# Reading a Two-Helix Interface on a Toprim Domain

The target is a Toprim domain-containing protein from Haloferacaceae; the sequence shown may be only one domain of it.

Target sequence: MTYREHAAWRQELLELIGEMNKDVDAAIVEGQNDRLGLRAAGFEKRIYTCSEAGGLVQFATRIDEEWVVILTDFDPAGRKLNARLRELLSDSQITPEWRRKVGAQLTPYGRRDIESLNNLFRDHW

Starting binder, 66 residues: MTPRQYRQMLEGILSRVNSNLAKYSARARAGSPMGEEYARFFKVRQQKRERKLAAAIRADREDAAQ

Every structure and every outcome below is a computed prediction, and none has been checked by experiment.

## The second helix over Val57 and Leu88

The first round changes two neighbours on the binder's second helix, E37L and F41M. In the starting design, binder Glu37 rests against target Val57, while binder Phe41 fills a nonpolar patch made by target Val57, Ala60, Thr61 and Leu88.

Relative to the starting design, which serves as the template, E37L with F41M is predicted to bind worse. The template is kept. Leu37 still touches Val57, and Met41 still reaches all four of Phe41's partners, but binder Tyr6, on the first helix, loses its hydrogen bond to target Glu66. That lost polar contact may contribute; the two mutations cannot be separated.

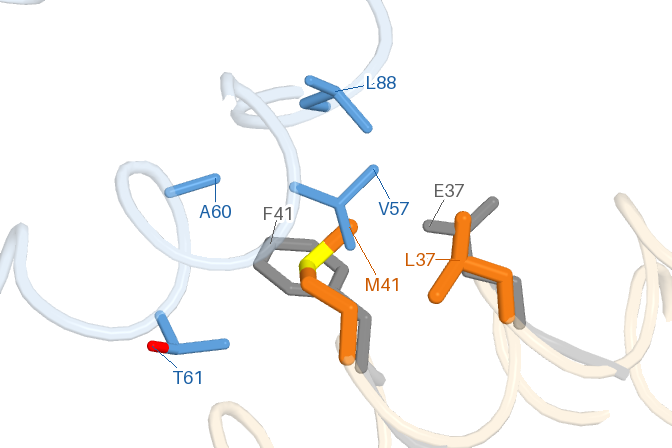
E37L and F41M on the binder (old side chains gray, new ones orange) beside target Val57, Ala60, Thr61 and Leu88 (blue). Throughout, dashed lines are the polar contacts of just the one model drawn; a bond that most other predictions lack is treated as absent in the text.

## Between the 90s loop and the second helix

The next round makes a single mutation on the first helix, I13F. The binder's Ile13 packs against Glu66 and Asp91 of the target.

I13F is predicted to render the binder more potent at binding the target, and it is carried into the template. Phe13 keeps both old contacts and extends to target Ser92 and Gln93. Nearby, binder Lys23 gains a salt bridge with target Glu87, and Asn20 a hydrogen bond to that residue's backbone. The likely reason is size: the larger aromatic side chain covers more of the loop.

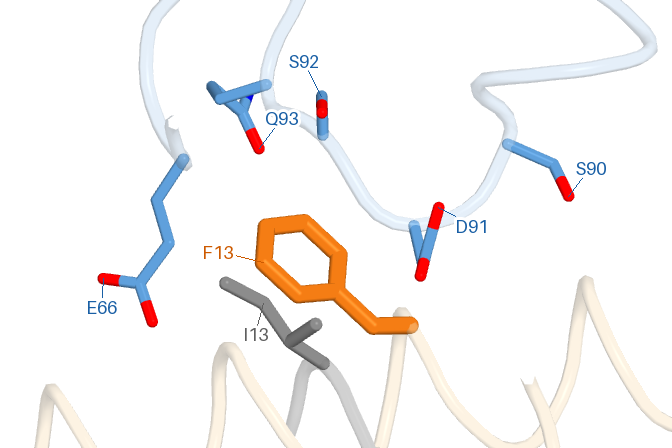
I13F beside target Glu66, Ser90, Asp91, Ser92 and Gln93.

The following round returns position 13 to isoleucine and adds a change on the second helix: F13I with F41Q. At this point Phe13 touches Glu66, Asp91, Ser92 and Gln93 of the target, and Phe41 touches Val57, Ala60 and Leu88.

Summary for F13I with F41Q: a large predicted setback, so the template stands. The model no longer places the binder with confidence, leaving no new contacts to read. F13I alone would merely restore the starting design, which ranked lower by a smaller margin, so F41Q probably adds harm of its own. A polar amide is a poor match for a nonpolar patch.

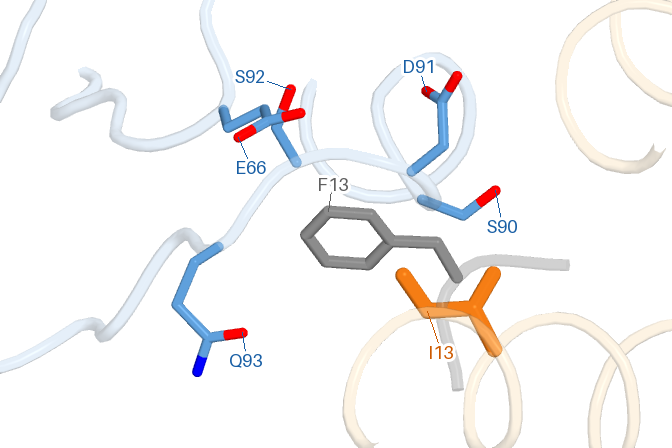
F13I, laid onto the earlier design's pose, beside target Glu66, Ser90, Asp91, Ser92 and Gln93.

Two more positions on the second helix change next, Y38L and R45N. Binder Tyr38 packs on target Val57, Arg84 and Leu88. Binder Arg45 forms a salt bridge with target Asp91 and hydrogen-bonds to the backbone of Ile63.

Y38L with R45N appears to impair binding to the target severely, by prediction, and is not carried forward. Leu38 keeps only Arg84, and Asn45 makes marginal contact with Leu88 and Asp91. Asparagine has no charge with which to replace the salt bridge, and leucine is smaller than tyrosine; either loss could matter, and this round does not say which dominates.

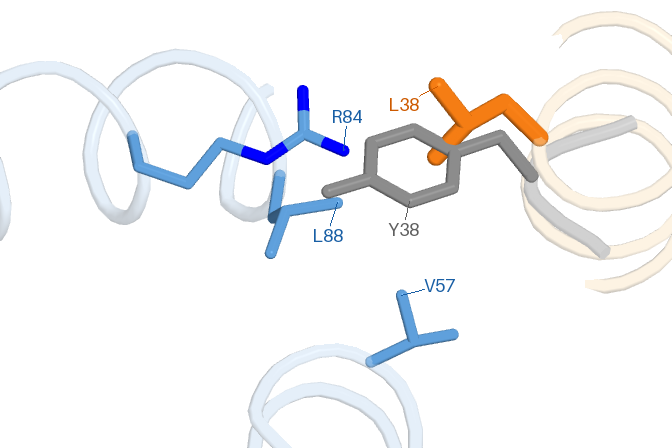
Y38L beside target Val57, Arg84 and Leu88.

## The Glu87 corner and its neighbours

This round pairs two first-helix mutations, F13L and Y24F. Phe13 has the loop contacts already described, along with Glu66. Farther along the helix, binder Tyr24 packs on target Glu87 and hydrogen-bonds to it.

Mutant F13L with Y24F; target binding strongly diminished, according to the prediction. The template does not change. Leu13 still touches Asp91, Ser92 and Gln93 but loses Glu66, while Phe24 still packs on Glu87 without the hydrogen bond. Phenylalanine lacks tyrosine's hydroxyl, which probably accounts for that lost bond, though not necessarily for the whole drop.

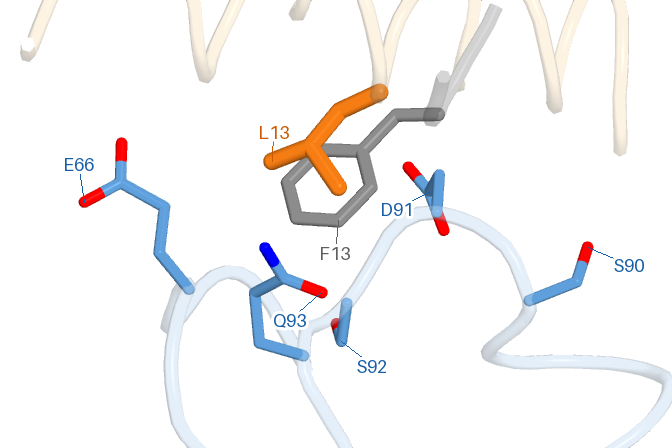
F13L beside target Glu66, Ser90, Asp91, Ser92 and Gln93.

Position 24 is then changed alone, by Y24H. The residue replaced is the same Tyr24, with its packing and hydrogen bond to target Glu87.

Relative to the template, Y24H is predicted to bind about the same, and Tyr24 is retained. His24 keeps the hydrogen bond to Glu87 but not the packing. Preserving the polar contact may be enough to hold the prediction level.

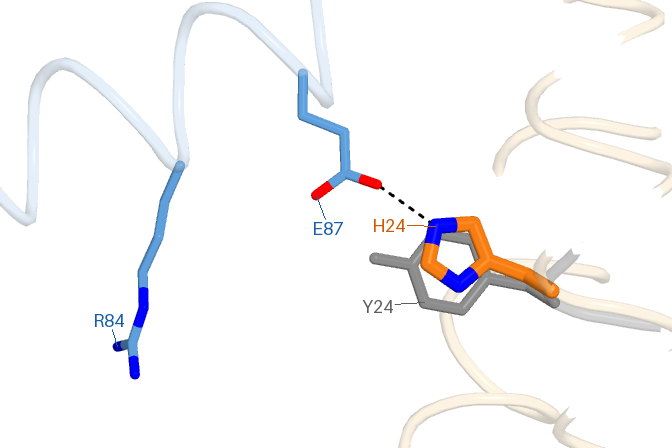
Y24H beside target Arg84 and Glu87.

The next pair spans both helices: Y24Q and R45L. Tyr24 again serves Glu87, and Arg45 again holds Asp91 by charge and the Ile63 backbone by hydrogen bond.

Y24Q with R45L is predicted to render the binder far less potent at binding the target, and the template remains as it was. No dependable placement emerges, so neither new side chain has contacts to interpret. Leucine cannot form a salt bridge with Asp91, a plausible part of the loss, but the effect of Y24Q is not isolated.

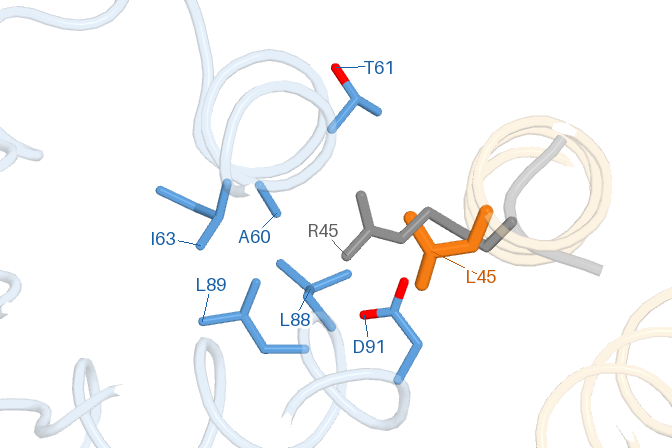
R45L beside target Ala60, Thr61, Ile63, Leu88, Leu89 and Asp91.

## Around Glu66 and Trp67

Here the first helix receives M9H and K23Y. Binder Met9 packs on target Glu66 and Trp67, and binder Lys23 forms a salt bridge with target Glu87.

Summary for M9H with K23Y: a neutral change, as predicted, and the template is left alone. His9 keeps Trp67 but not Glu66, and Tyr23 has no steady partner. Binder Tyr6 and Phe13 both pick up Trp67, while Phe13 gives up Asp91 and binder Arg16 loses a hydrogen bond to the Ser90 backbone. Gains and losses may simply offset each other.

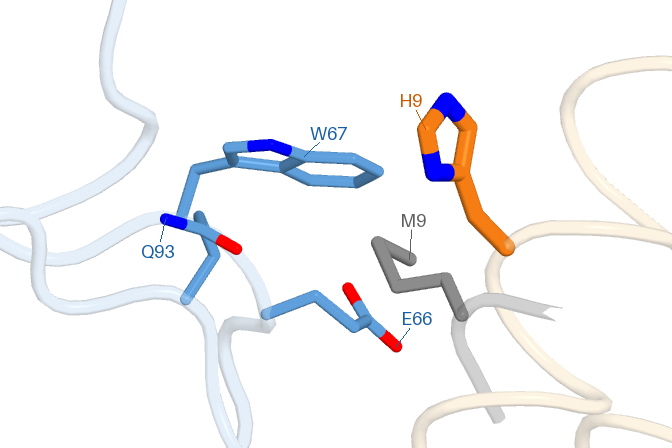
M9H beside target Glu66, Trp67 and Gln93.

The following round combines Y6Q on the first helix with F42I on the second. Tyr6 packs on and hydrogen-bonds to target Glu66; binder Phe42 packs on target Leu88.

Y6Q with F42I appears to impair binding to the target greatly, in the model's estimate, and the template stays in place. The pose is too uncertain to show what Gln6 or Ile42 would touch. Isoleucine is smaller than phenylalanine and has no aromatic ring, so weaker cover of Leu88 is possible, but the contacts cannot settle the cause.

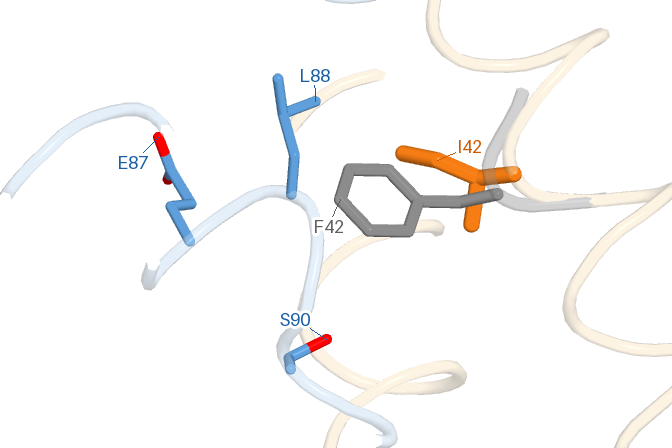
F42I, laid onto the earlier design's pose, beside target Glu87, Leu88 and Ser90.

Position 6 changes again, now as Y6R, together with R49L on the second helix. Tyr6 has the same contacts with Glu66. Binder Arg49 is heavily engaged, with salt bridges to target Asp64, Glu66 and Asp91, plus packing on Asp91 and a hydrogen bond to its backbone.

Mutant Y6R with R49L; target binding enhanced, by prediction, and both mutations enter the template. Arg6 forms a salt bridge with Glu66, while Leu49 only grazes Asp91. Elsewhere, binder Arg45 gains a salt bridge with Asp64, and Arg16 a hydrogen bond to the Ser92 backbone. The new positive charge at 6 probably makes up for part of what Arg49 gave, but the credit cannot be divided.

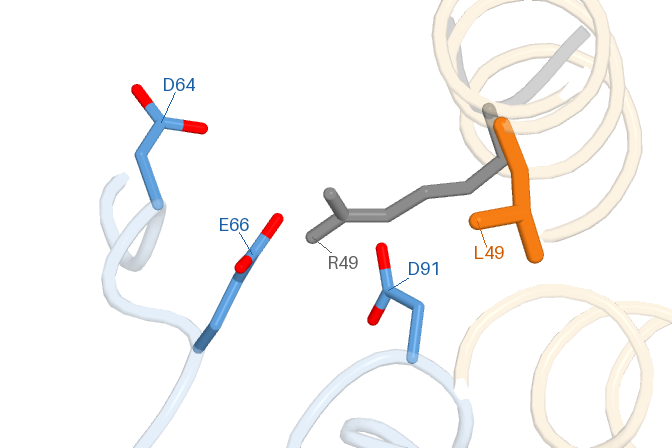
R49L beside target Asp64, Glu66 and Asp91.

## The first helix, from its core to its leading end

V17A is the next mutation, made alone in the first helix. Binder Val17 packs on target Ser90 and Asp91.

Relative to the template, V17A is predicted to bind far worse, and Val17 is kept. Ala17 makes only slight contact with Ser90. Binder Met1 and Met9 also lose Trp67, and Asn20 loses its hydrogen bond to Ser90. The smaller side chain probably leaves the loop less well covered, and the losses extend beyond the mutated site.

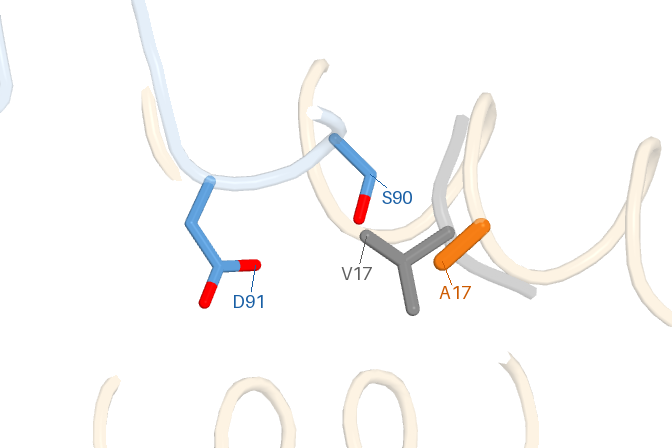
V17A beside target Ser90 and Asp91.

In the loop ahead of that helix, M1I replaces a methionine that packs on target Trp67.

M1I is predicted to render the binder neither more nor less potent at binding the target, and the template keeps Met1. Ile1 finds no lasting contact with the target, which suggests that the methionine's touch on Trp67 contributes little.

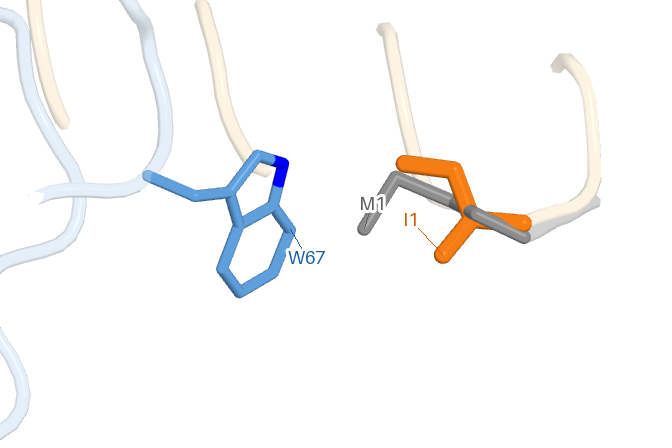
M1I beside target Trp67.

Two helix positions then change together, F13M and N20K. In the current template, Phe13 packs on target Asp91, Ser92 and Gln93. Asn20 hydrogen-bonds to Ser90 and to the backbone of Glu87.

Summary for F13M with N20K: a large setback in the prediction, with no change to the template. Met13 touches the same three residues, and Lys20 gains packing and a salt bridge with Glu87 in place of Asn20's hydrogen bonds. Arg16 loses its packing on Ser90 and its hydrogen bond to the Ser92 backbone, and Arg45 loses its salt bridge with Asp64. The added charge pair evidently does not offset the rest, though the cause remains shared.

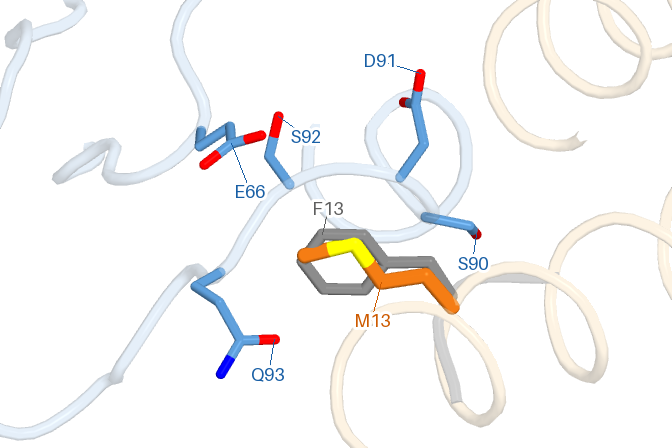
F13M beside target Glu66, Ser90, Asp91, Ser92 and Gln93.

F13I now returns without a companion mutation. The phenylalanine it removes has the same three loop contacts.

F13I appears to impair binding to the target strongly, as modelled, and Phe13 stays in the template. Ile13 holds only Asp91; Ser92 and Gln93 are lost, as are Arg16's contacts with Ser90 and the Ser92 backbone and Asn20's bond to Ser90. The smaller, non-aromatic side chain probably covers too little of the loop.

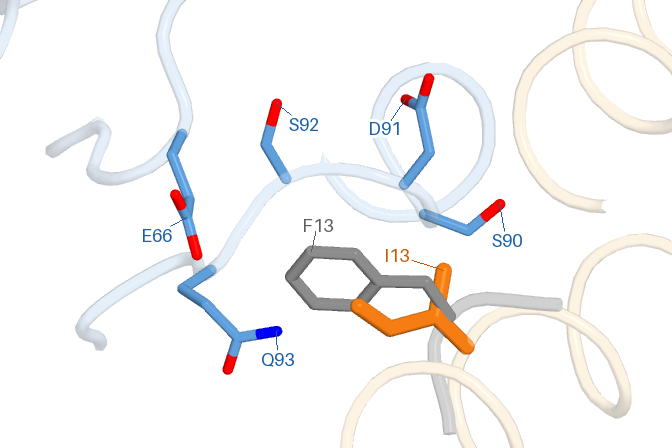
F13I beside target Glu66, Ser90, Asp91, Ser92 and Gln93.

## The nonpolar patch and the charged rim

On the second helix, F41E replaces the phenylalanine that packs on target Val57, Ala60 and Leu88.

Mutant F41E; target binding greatly diminished, the prediction suggests, and the template is unchanged. The binder has no reliable placement. A negative charge facing a nonpolar patch is the likely problem.

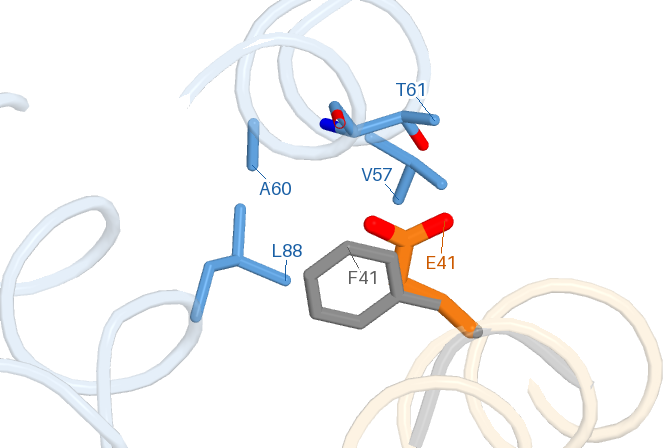
F41E, laid onto the earlier design's pose, beside target Val57, Ala60, Thr61 and Leu88.

On the first helix, R6K and M9Y come together. Arg6 holds target Glu66 by a salt bridge, and Met9 packs on target Trp67.

Relative to the template, R6K with M9Y is predicted to bind far worse, so neither is adopted. Yet Lys6 keeps the salt bridge and Tyr9 keeps Trp67. The visible losses lie elsewhere: Met1 leaves Trp67, and Arg16 loses its Ser90 packing and its hydrogen bond to the Ser92 backbone. The direct contacts do not explain so large a drop.

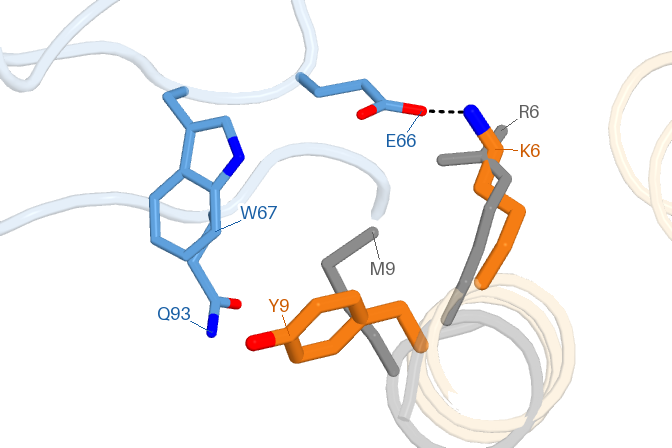
M9Y and R6K beside target Glu66, Trp67 and Gln93.

Position 24 is revisited with Y24R. In this template, Tyr24 hydrogen-bonds to target Arg84 and Glu87 and packs on Glu87.

Y24R is predicted to render the binder less potent at binding the target, and Tyr24 remains. Arg24 does form a salt bridge with Glu87, but it also sits close to Arg84, and binder Arg45 loses its salt bridge with Asp64. Repulsion between like charges probably offsets the new pairing.

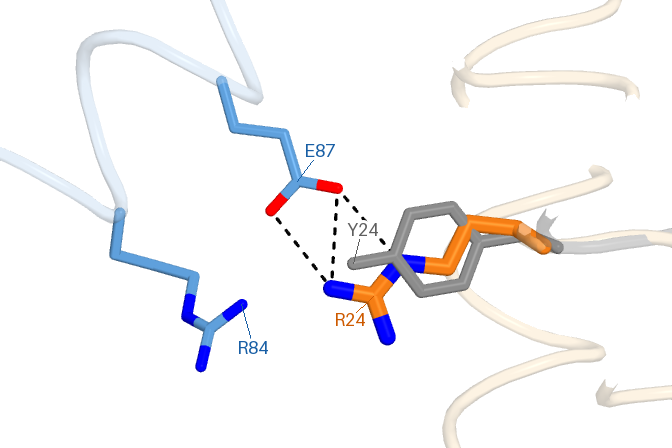
Y24R beside target Arg84 and Glu87.

The best design overall is therefore the template carrying I13F, Y6R and R49L, predicted to be far better than the starting binder.

Best design: MTPRQRRQMLEGFLSRVNSNLAKYSARARAGSPMGEEYARFFKVRQQKLERKLAAAIRADREDAAQ

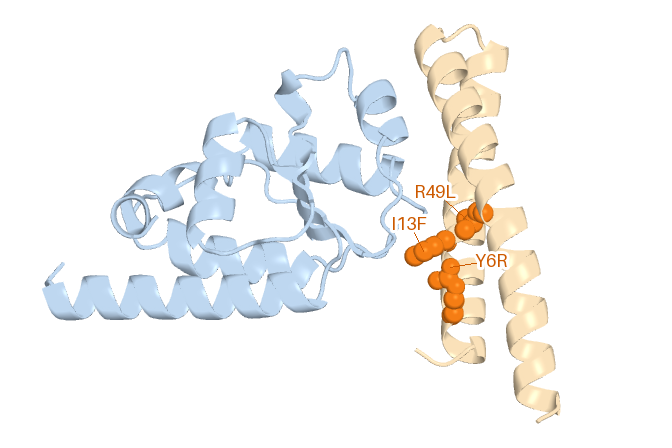
The whole complex, with the target in pale blue, the binder in pale orange and the side chains that differ from the starting design as orange spheres.

## What this target wants from a binder

The predictions favor a large aromatic residue at position 13, against the target's Asp91 to Gln93 loop. Isoleucine does worse there on its own; leucine and methionine fare badly too, though only alongside other mutations. Position 17 needs more bulk than alanine, and valine serves.

On the second helix, position 41 calls for a nonpolar aromatic side chain over Val57, Ala60 and Leu88. Glutamate is strongly disfavored, glutamine probably so, and methionine is less certain because it was paired with E37L. Tyr38 and Phe42 appear useful on the same patch, but their replacements were never tested alone.

Charge should follow the target's acidic residues. Arg45 can serve Asp64 and Asp91, and both rounds that removed it fared badly, each with a second mutation. Arginine at position 6 suits Glu66, and Arg49 can be given up when that change is made. At position 24, tyrosine or histidine can hydrogen-bond to Glu87, whereas arginine comes too close to Arg84.

Position 1 looks tolerant. Position 9 accepts histidine in one pairing, while tyrosine there belongs to a failed pair whose cause is unclear. The choices to avoid are polar or charged groups on the nonpolar patch, small side chains against the loop, and added positive charge beside Arg84.